A binder for this site on the HTH LytTR-type domain-containing protein from Paenibacillus had to deal with oily and charged surfaces side by side. The target's strands presented aromatic Y35 and F44 along with acidic D37 and basic K54, while a neighboring loop carried G47, T50, K51 and P52. Covering such rings can aid binding, but burying a charge or a backbone polar group without a partner is costly.

Target sequence: MIGTLKYWVNALNASGHIYEVVDRNVVVNVKNVTYVDVITRHAFFCGSGTKPKKCTMSHYLCEEFVKKYPDIPNNMI

The starting binder was a nanobody of 119 residues: QVQLVESGGGLVQPGGSLRLSCAASGSISSIEPMGWYRQAPGEQRESVASMDDDGNAYYADSVKGRFTISRDNAKNTVALQMNSLKPEDTAVYYCHALVFYHGRFTNYWGQGTQVTVSS

Numbering runs sequentially along each chain, without an antibody scheme, and every swap was in the binder. All structures and binding effects here came from a prediction model, so they are presumably reasonable guesses and not measurements. Each candidate was made from the running best and compared with it.

The first candidate changed two CDR3 residues, F to Y at position 100 and N to P at position 107. F100 had rested against the target's T50, K51 and P52, and N107 had hydrogen-bonded to its Y35. The calculation favored the pair, which became the running best. Y100 kept the ring's contacts and added a hydrogen bond to the backbone of target G47, while P107 had no steady partner. The binder's P33 also gained target D37 and T40, and its S47 reached target I39. The new hydroxyl was a plausible source of the gain, though the swaps were not separated.

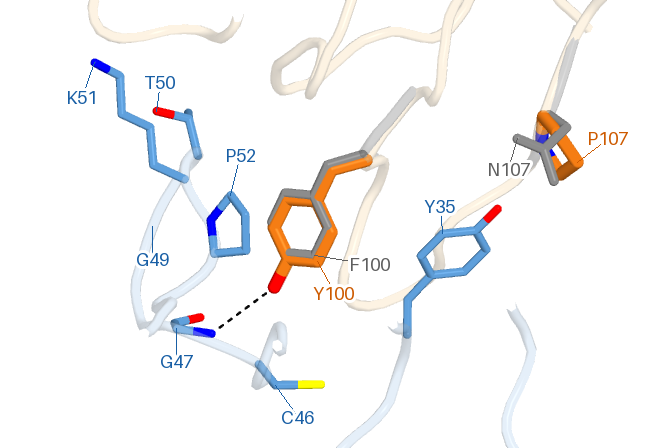
F to Y at position 100 and N to P at position 107 near target Y35, G47 and T50 to P52, with old side chains in gray, new ones in orange and target residues in blue. Throughout, dashed lines are the polar contacts of just the one model drawn; the text counts only contacts that most of the models share.

Next came P to M at position 33 in CDR1, with F to L at position 105 in CDR3. The proline had touched target D37 and T40, and the phenylalanine target Y35, F44 and P52. Predicted affinity was about the same, so the running best stayed. L105 kept the ring's partners, while M33 held only T40. An aliphatic side chain seemed able to serve at 105, although opposing effects could have canceled.

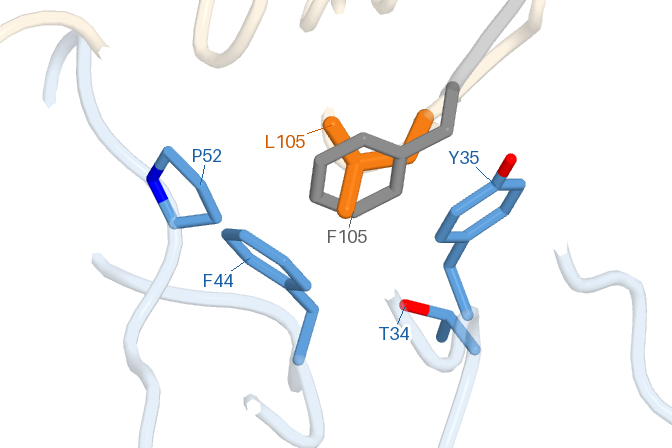
F to L at position 105, beside target Y35, F44 and P52.

A swap of E to P at position 32 replaced a CDR1 glutamate that lay against target F44 and formed a salt bridge with target K54. It was strongly disfavored by the calculation, which found no reliable binding arrangement. Proline cannot supply that charge and also restricts the backbone, and either could have mattered.

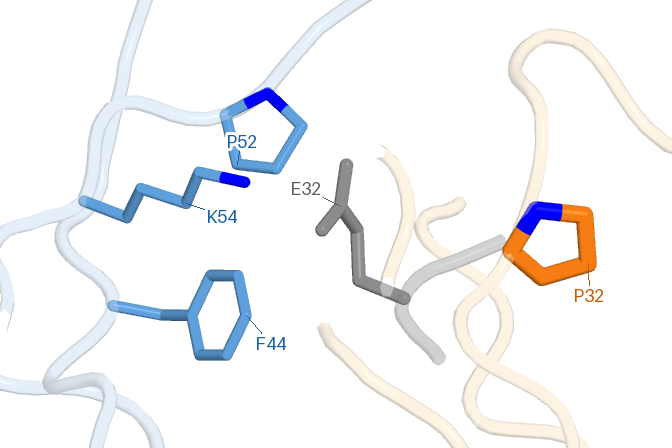
E to P at position 32, with target F44, P52 and K54.

Another candidate put a ring in CDR3, L to Y at position 98, where the leucine had touched target Y35. Predicted affinity was lower, and the complex could not be modelled with confidence. The larger, stiffer tyrosine may have fit poorly beside the target's own ring.

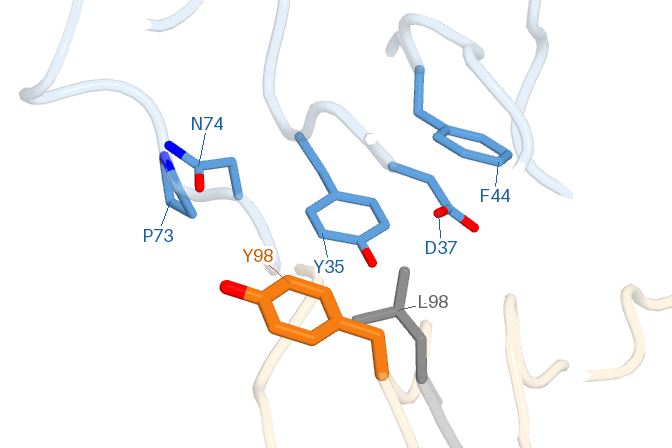
L to Y at position 98, near target Y35, D37 and F44.

Farther along CDR3, G to R at position 103 replaced a glycine that only grazed target C46. This was favored by the calculation and carried forward. R103 settled against C46, and the binder's F105 picked up target T34. No salt bridge appeared, so the benefit probably came from a long side chain covering surface that glycine could not reach.

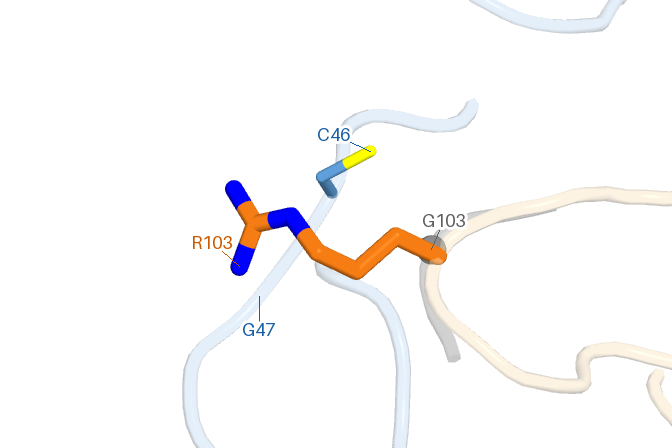
G to R at position 103, beside target C46 and G47.

The following candidate combined P to K at position 33 with R to D at position 103. The proline had lain against target D37 and T40, and the arginine against target C46. Predicted affinity was far lower, and no trustworthy placement emerged. Both sites had changed charge and shape, so this result alone could not assign the loss.

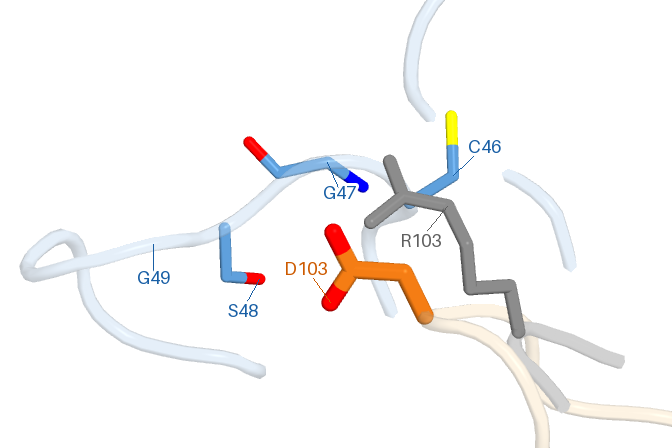
R to D at position 103, with the target loop from C46 to G49.

A single swap, F to I at position 105, replaced the ring touching target T34, Y35, F44 and P52. The calculation was essentially indifferent, and F105 stayed. Isoleucine kept Y35 and F44 but gave up the others, while the binder's P107 came against Y35. Covering the target's aromatics apparently did not require a ring.

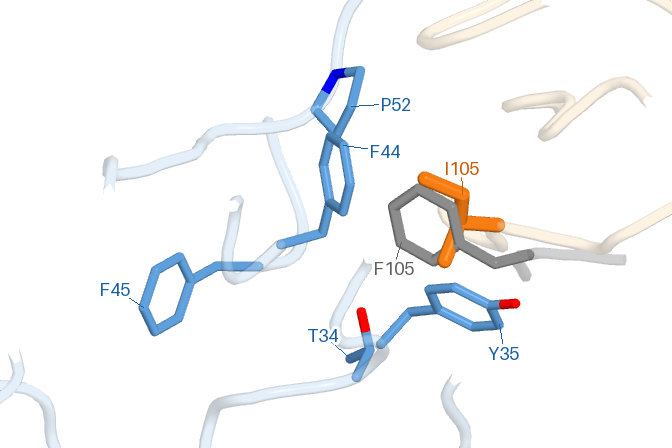
F to I at position 105, among target T34, Y35, F44 and P52.

Then P to K at position 33 was tried by itself, again replacing the proline beside target D37 and T40. The calculation disfavored it heavily and could not place the binder confidently. Lysine near an aspartate looks attractive, but in this setting it evidently did not compensate for removing a compact, rigid residue. There were no dependable contacts to show why.

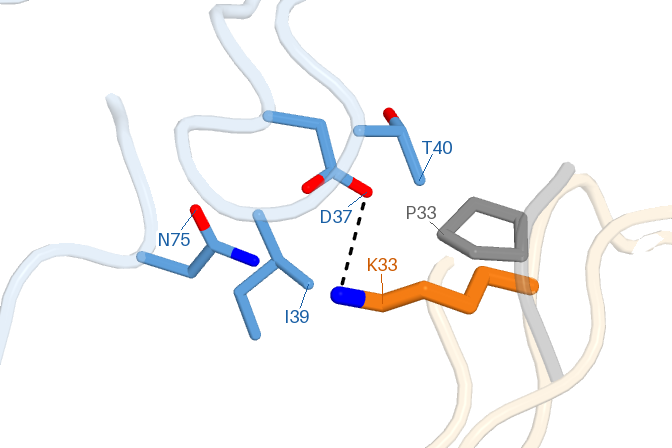
P to K at position 33, near target D37, I39 and T40.

One candidate paired S to G at position 50 in CDR2 with L to N at position 98. The serine had only brushed target I39, while the leucine now touched target Y35 and F44. Predicted affinity fell sharply, leaving the binding geometry uncertain. A polar amide probably suited those rings less well than leucine, though glycine could also have loosened CDR2.

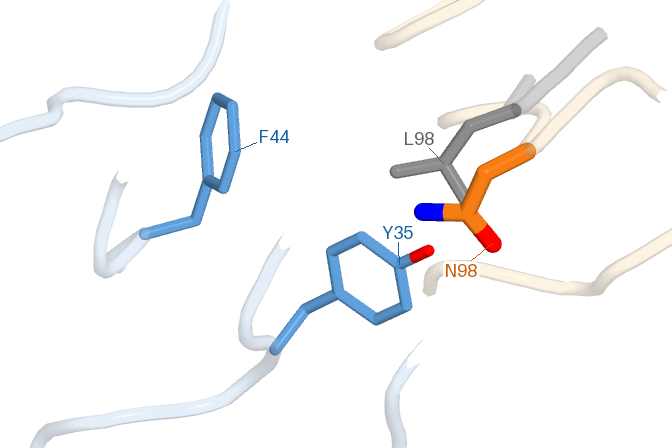
L to N at position 98, beside target Y35 and F44.

Two CDR3 swaps followed, Y to I at position 100 and R to S at position 103. The tyrosine had bonded to the backbone of target G47 and covered T50 to P52, and the arginine had touched target C46. The pair was strongly disfavored by the calculation, with no convincing complex. Shortening both side chains likely weakened the hold on this loop.

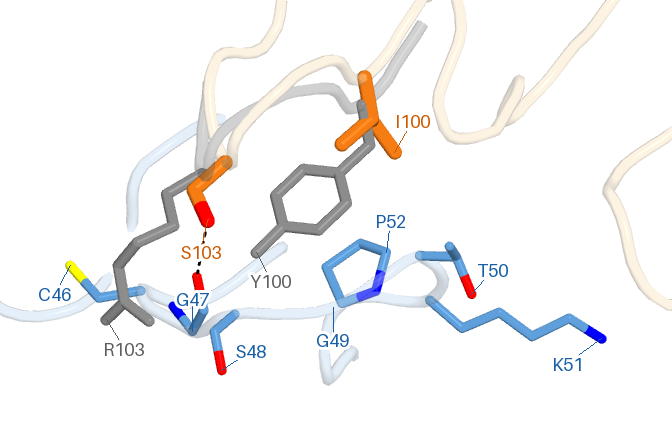
Y to I at position 100 and R to S at position 103, along the target loop from C46 to P52.

On its own, R to D at position 103 replaced the arginine resting on target C46. Predicted affinity was lower. Aspartate only skimmed target C46 and G47, which fit the idea that reach mattered here, although the reversed charge may have contributed.

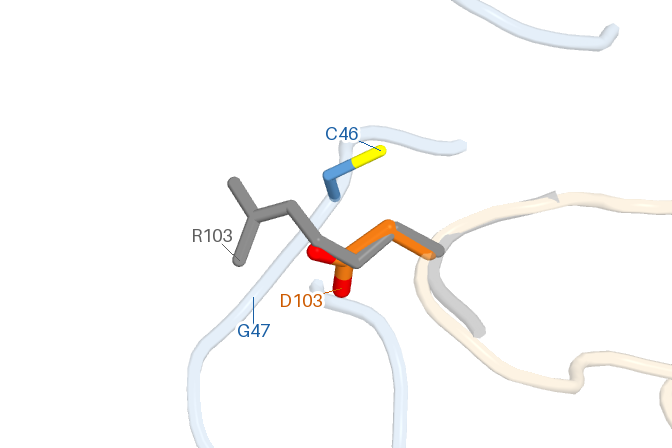
R to D at position 103, next to target C46 and G47.

Two earlier swaps were then combined, P to K at position 33 and F to I at position 105. The proline had contacted target D37 and T40, and the phenylalanine target T34, Y35, F44 and P52. The calculation strongly favored the combination, and it became the running best. K33 kept the proline's partners and formed a salt bridge with D37. I105 covered Y35 and F44, and the binder's L98 gained D37.

Neither swap had helped alone: the lysine had been heavily disfavored and the isoleucine neutral. Perhaps the smaller residue at 105 let the binder settle so that lysine could pair with D37, but the contacts did not establish that mechanism.

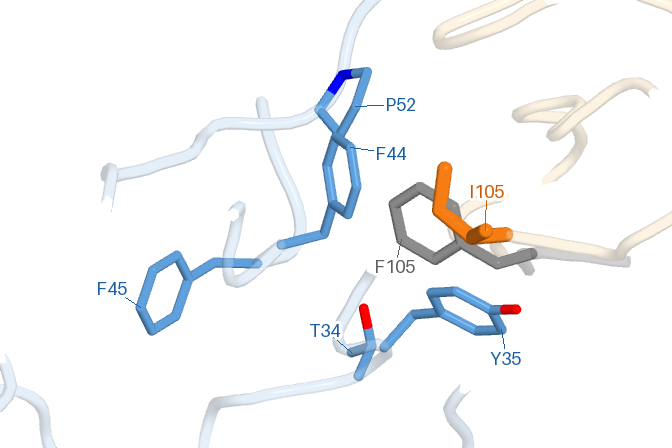
F to I at position 105, shown with target T34, Y35, F44 and P52.

The next candidate carried S to T at position 29 in CDR1 and D to Q at position 54 in CDR2. The serine had touched target T50, and the aspartate had formed a salt bridge with target K54. Predicted affinity went down. T29 still met T50, but Q54 had no lasting contact. The binder's D53 gained a bridge to K54, yet its S30 lost a hydrogen bond to the T50 backbone, and its D52 and R103 left target H42 and C46. Removing the acid was a likely cause, though threonine could have disturbed neighboring S30.

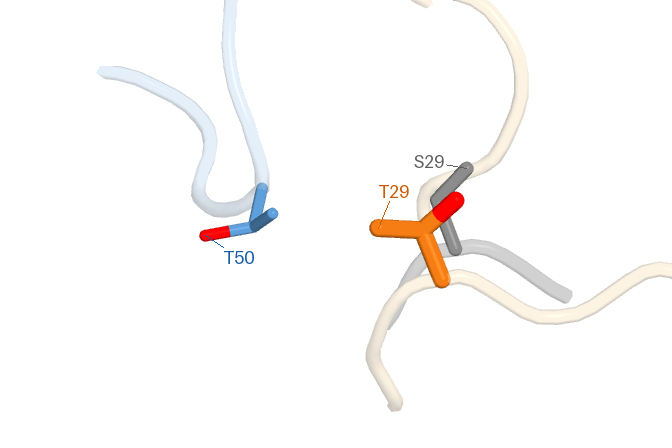
S to T at position 29, beside target T50.

With Y to G at position 100, the side chain that bonded to target G47 and covered T50 to P52 was removed entirely. Predicted affinity was much lower. Glycine made no stable contact, and the binder's S29 and S30 both lost target T50. Its R103 traded C46 for a hydrogen bond to the G47 backbone, and new salt bridges formed, without making up the loss. The tyrosine seemed to support contacts beyond its own.

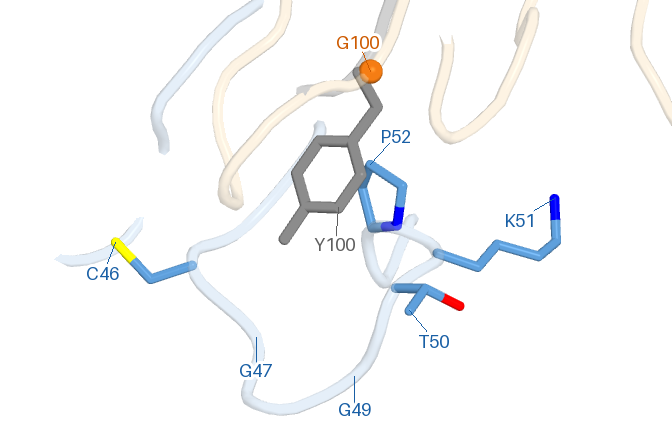
Y to G at position 100, facing target G47 and T50 to P52.

Another pairing was Y to R at position 58 in CDR2 and Y to L at position 100. Y58 had rested on target I39 and T40, and Y100 on the target loop from G47 to P52. The calculation disfavored this by a wide margin and gave no dependable structure. Leucine could not make the tyrosine's hydrogen bond, and arginine brought charge toward oily I39, so either might have hurt.

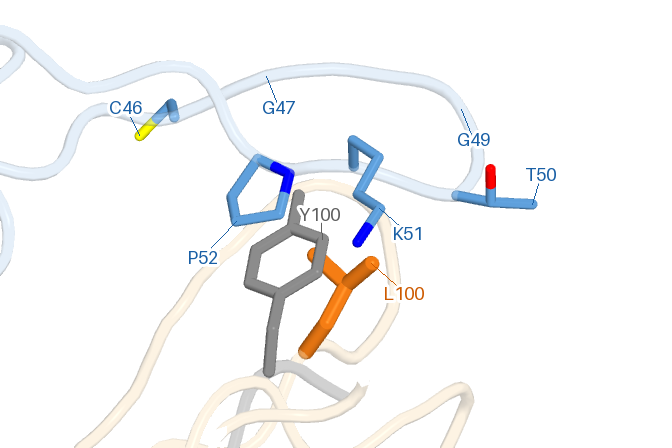
Y to L at position 100, near target G47, T50, K51 and P52.

A further candidate joined D to Y at position 52 in CDR2 with Y to F at position 100. The aspartate had touched target H42, and the tyrosine had held the G47 backbone and T50 to P52. Predicted affinity dropped steeply. Y52 nevertheless hydrogen-bonded to target D37, T40 and H42 and reached F44. F100 kept the ring contacts but lost the G47 bond. The binder's D54 lost its salt bridge with target K54, and its K33 and Y58 lost target T40. The bulky newcomer may have displaced useful contacts, so the missing hydroxyl could not take all the blame.

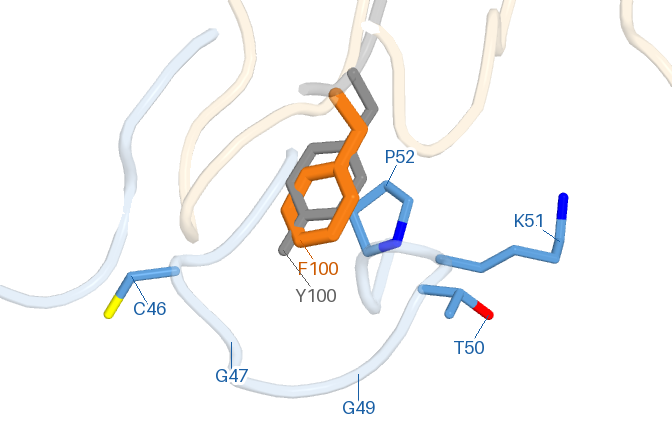
Y to F at position 100, against target G47 and T50 to P52.

Both tyrosines were changed again, Y to F at position 58 and Y to N at position 100, at the contacts with target I39 and T40 and with the G47 to P52 loop, respectively. This was strongly disfavored by the calculation, and the binder's placement was unresolved. Asparagine can donate a hydrogen bond but lacks tyrosine's reach and broad face, making it the likelier problem, although F58 was never tested alone.

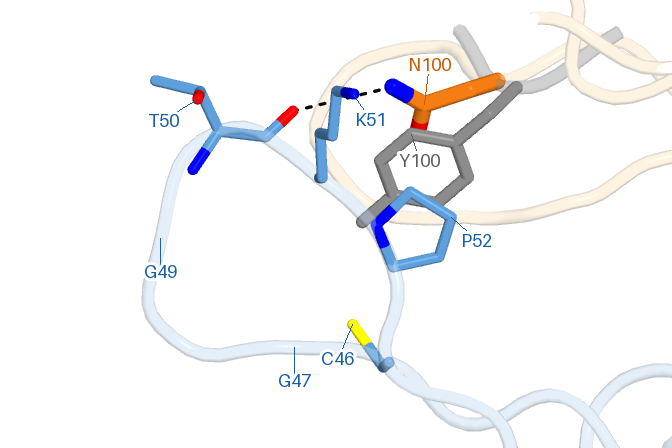
Y to N at position 100, beside target G47, T50, K51 and P52.

Y to N at position 100 was also combined with I to F at position 105. The tyrosine had held the same target loop, and the isoleucine had covered target Y35 and F44. Predicted affinity was far lower. The binder shifted, N100 found no steady partner, and its S29 and S30 lost target T50, although F105 still touched Y35 and F44. Both swaps were suspect, since this removed the tyrosine and also restored the previously disfavored pairing of K33 with F105.

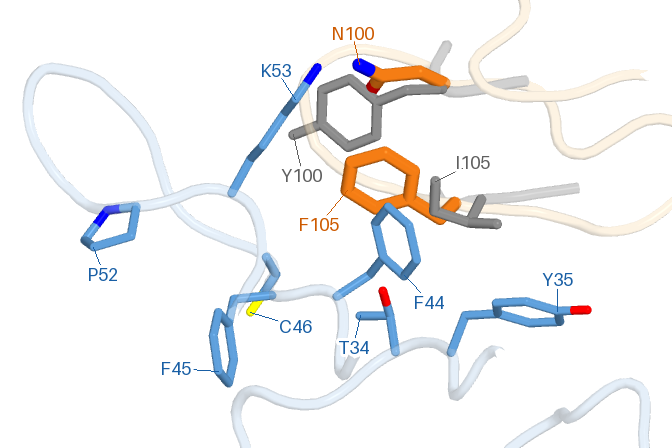
I to F at position 105 and Y to N at position 100, with target Y35, F44, C46 and P52.

The overall best was the candidate that introduced K33 and I105 together, keeping Y100, R103 and P107 from earlier rounds. Its predicted affinity was far higher than the start's, and its interface was modelled with confidence.

Final sequence: QVQLVESGGGLVQPGGSLRLSCAASGSISSIEKMGWYRQAPGEQRESVASMDDDGNAYYADSVKGRFTISRDNAKNTVALQMNSLKPEDTAVYYCHALVYYHRRITPYWGQGTQVTVSS

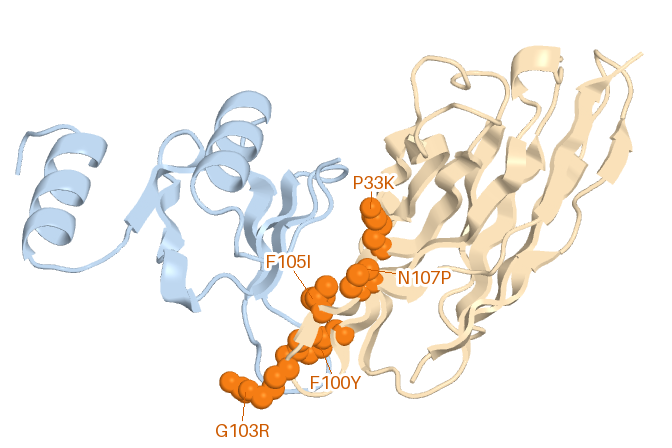
The whole final complex, with the target in pale blue, the binder in pale orange and side chains that differ from the start as orange spheres.

For this target, the predictions favored a binder with tyrosine at 100, laying its ring on target T50 to P52 and bonding to the G47 backbone, and a long side chain such as arginine at 103 to reach target C46. They favored medium-sized hydrophobic residues, L98 and I105, over the target's Y35 and F44. Lysine at 33 suited target D37, but was favored only alongside I105. The best model also kept the binder's acidic E32, D53 and D54 facing target K51 and K54, its S29 and S30 at target T50, and its Y58 on target I39 and T40.

The predictions argued against proline at 32, tyrosine at 98, glycine at 100, aspartate at 103 and K33 alongside F105. Other replacements for Y100, along with asparagine at 98, tyrosine at 52 and glutamine at 54, were disfavored only in pairs, so those warnings were less certain.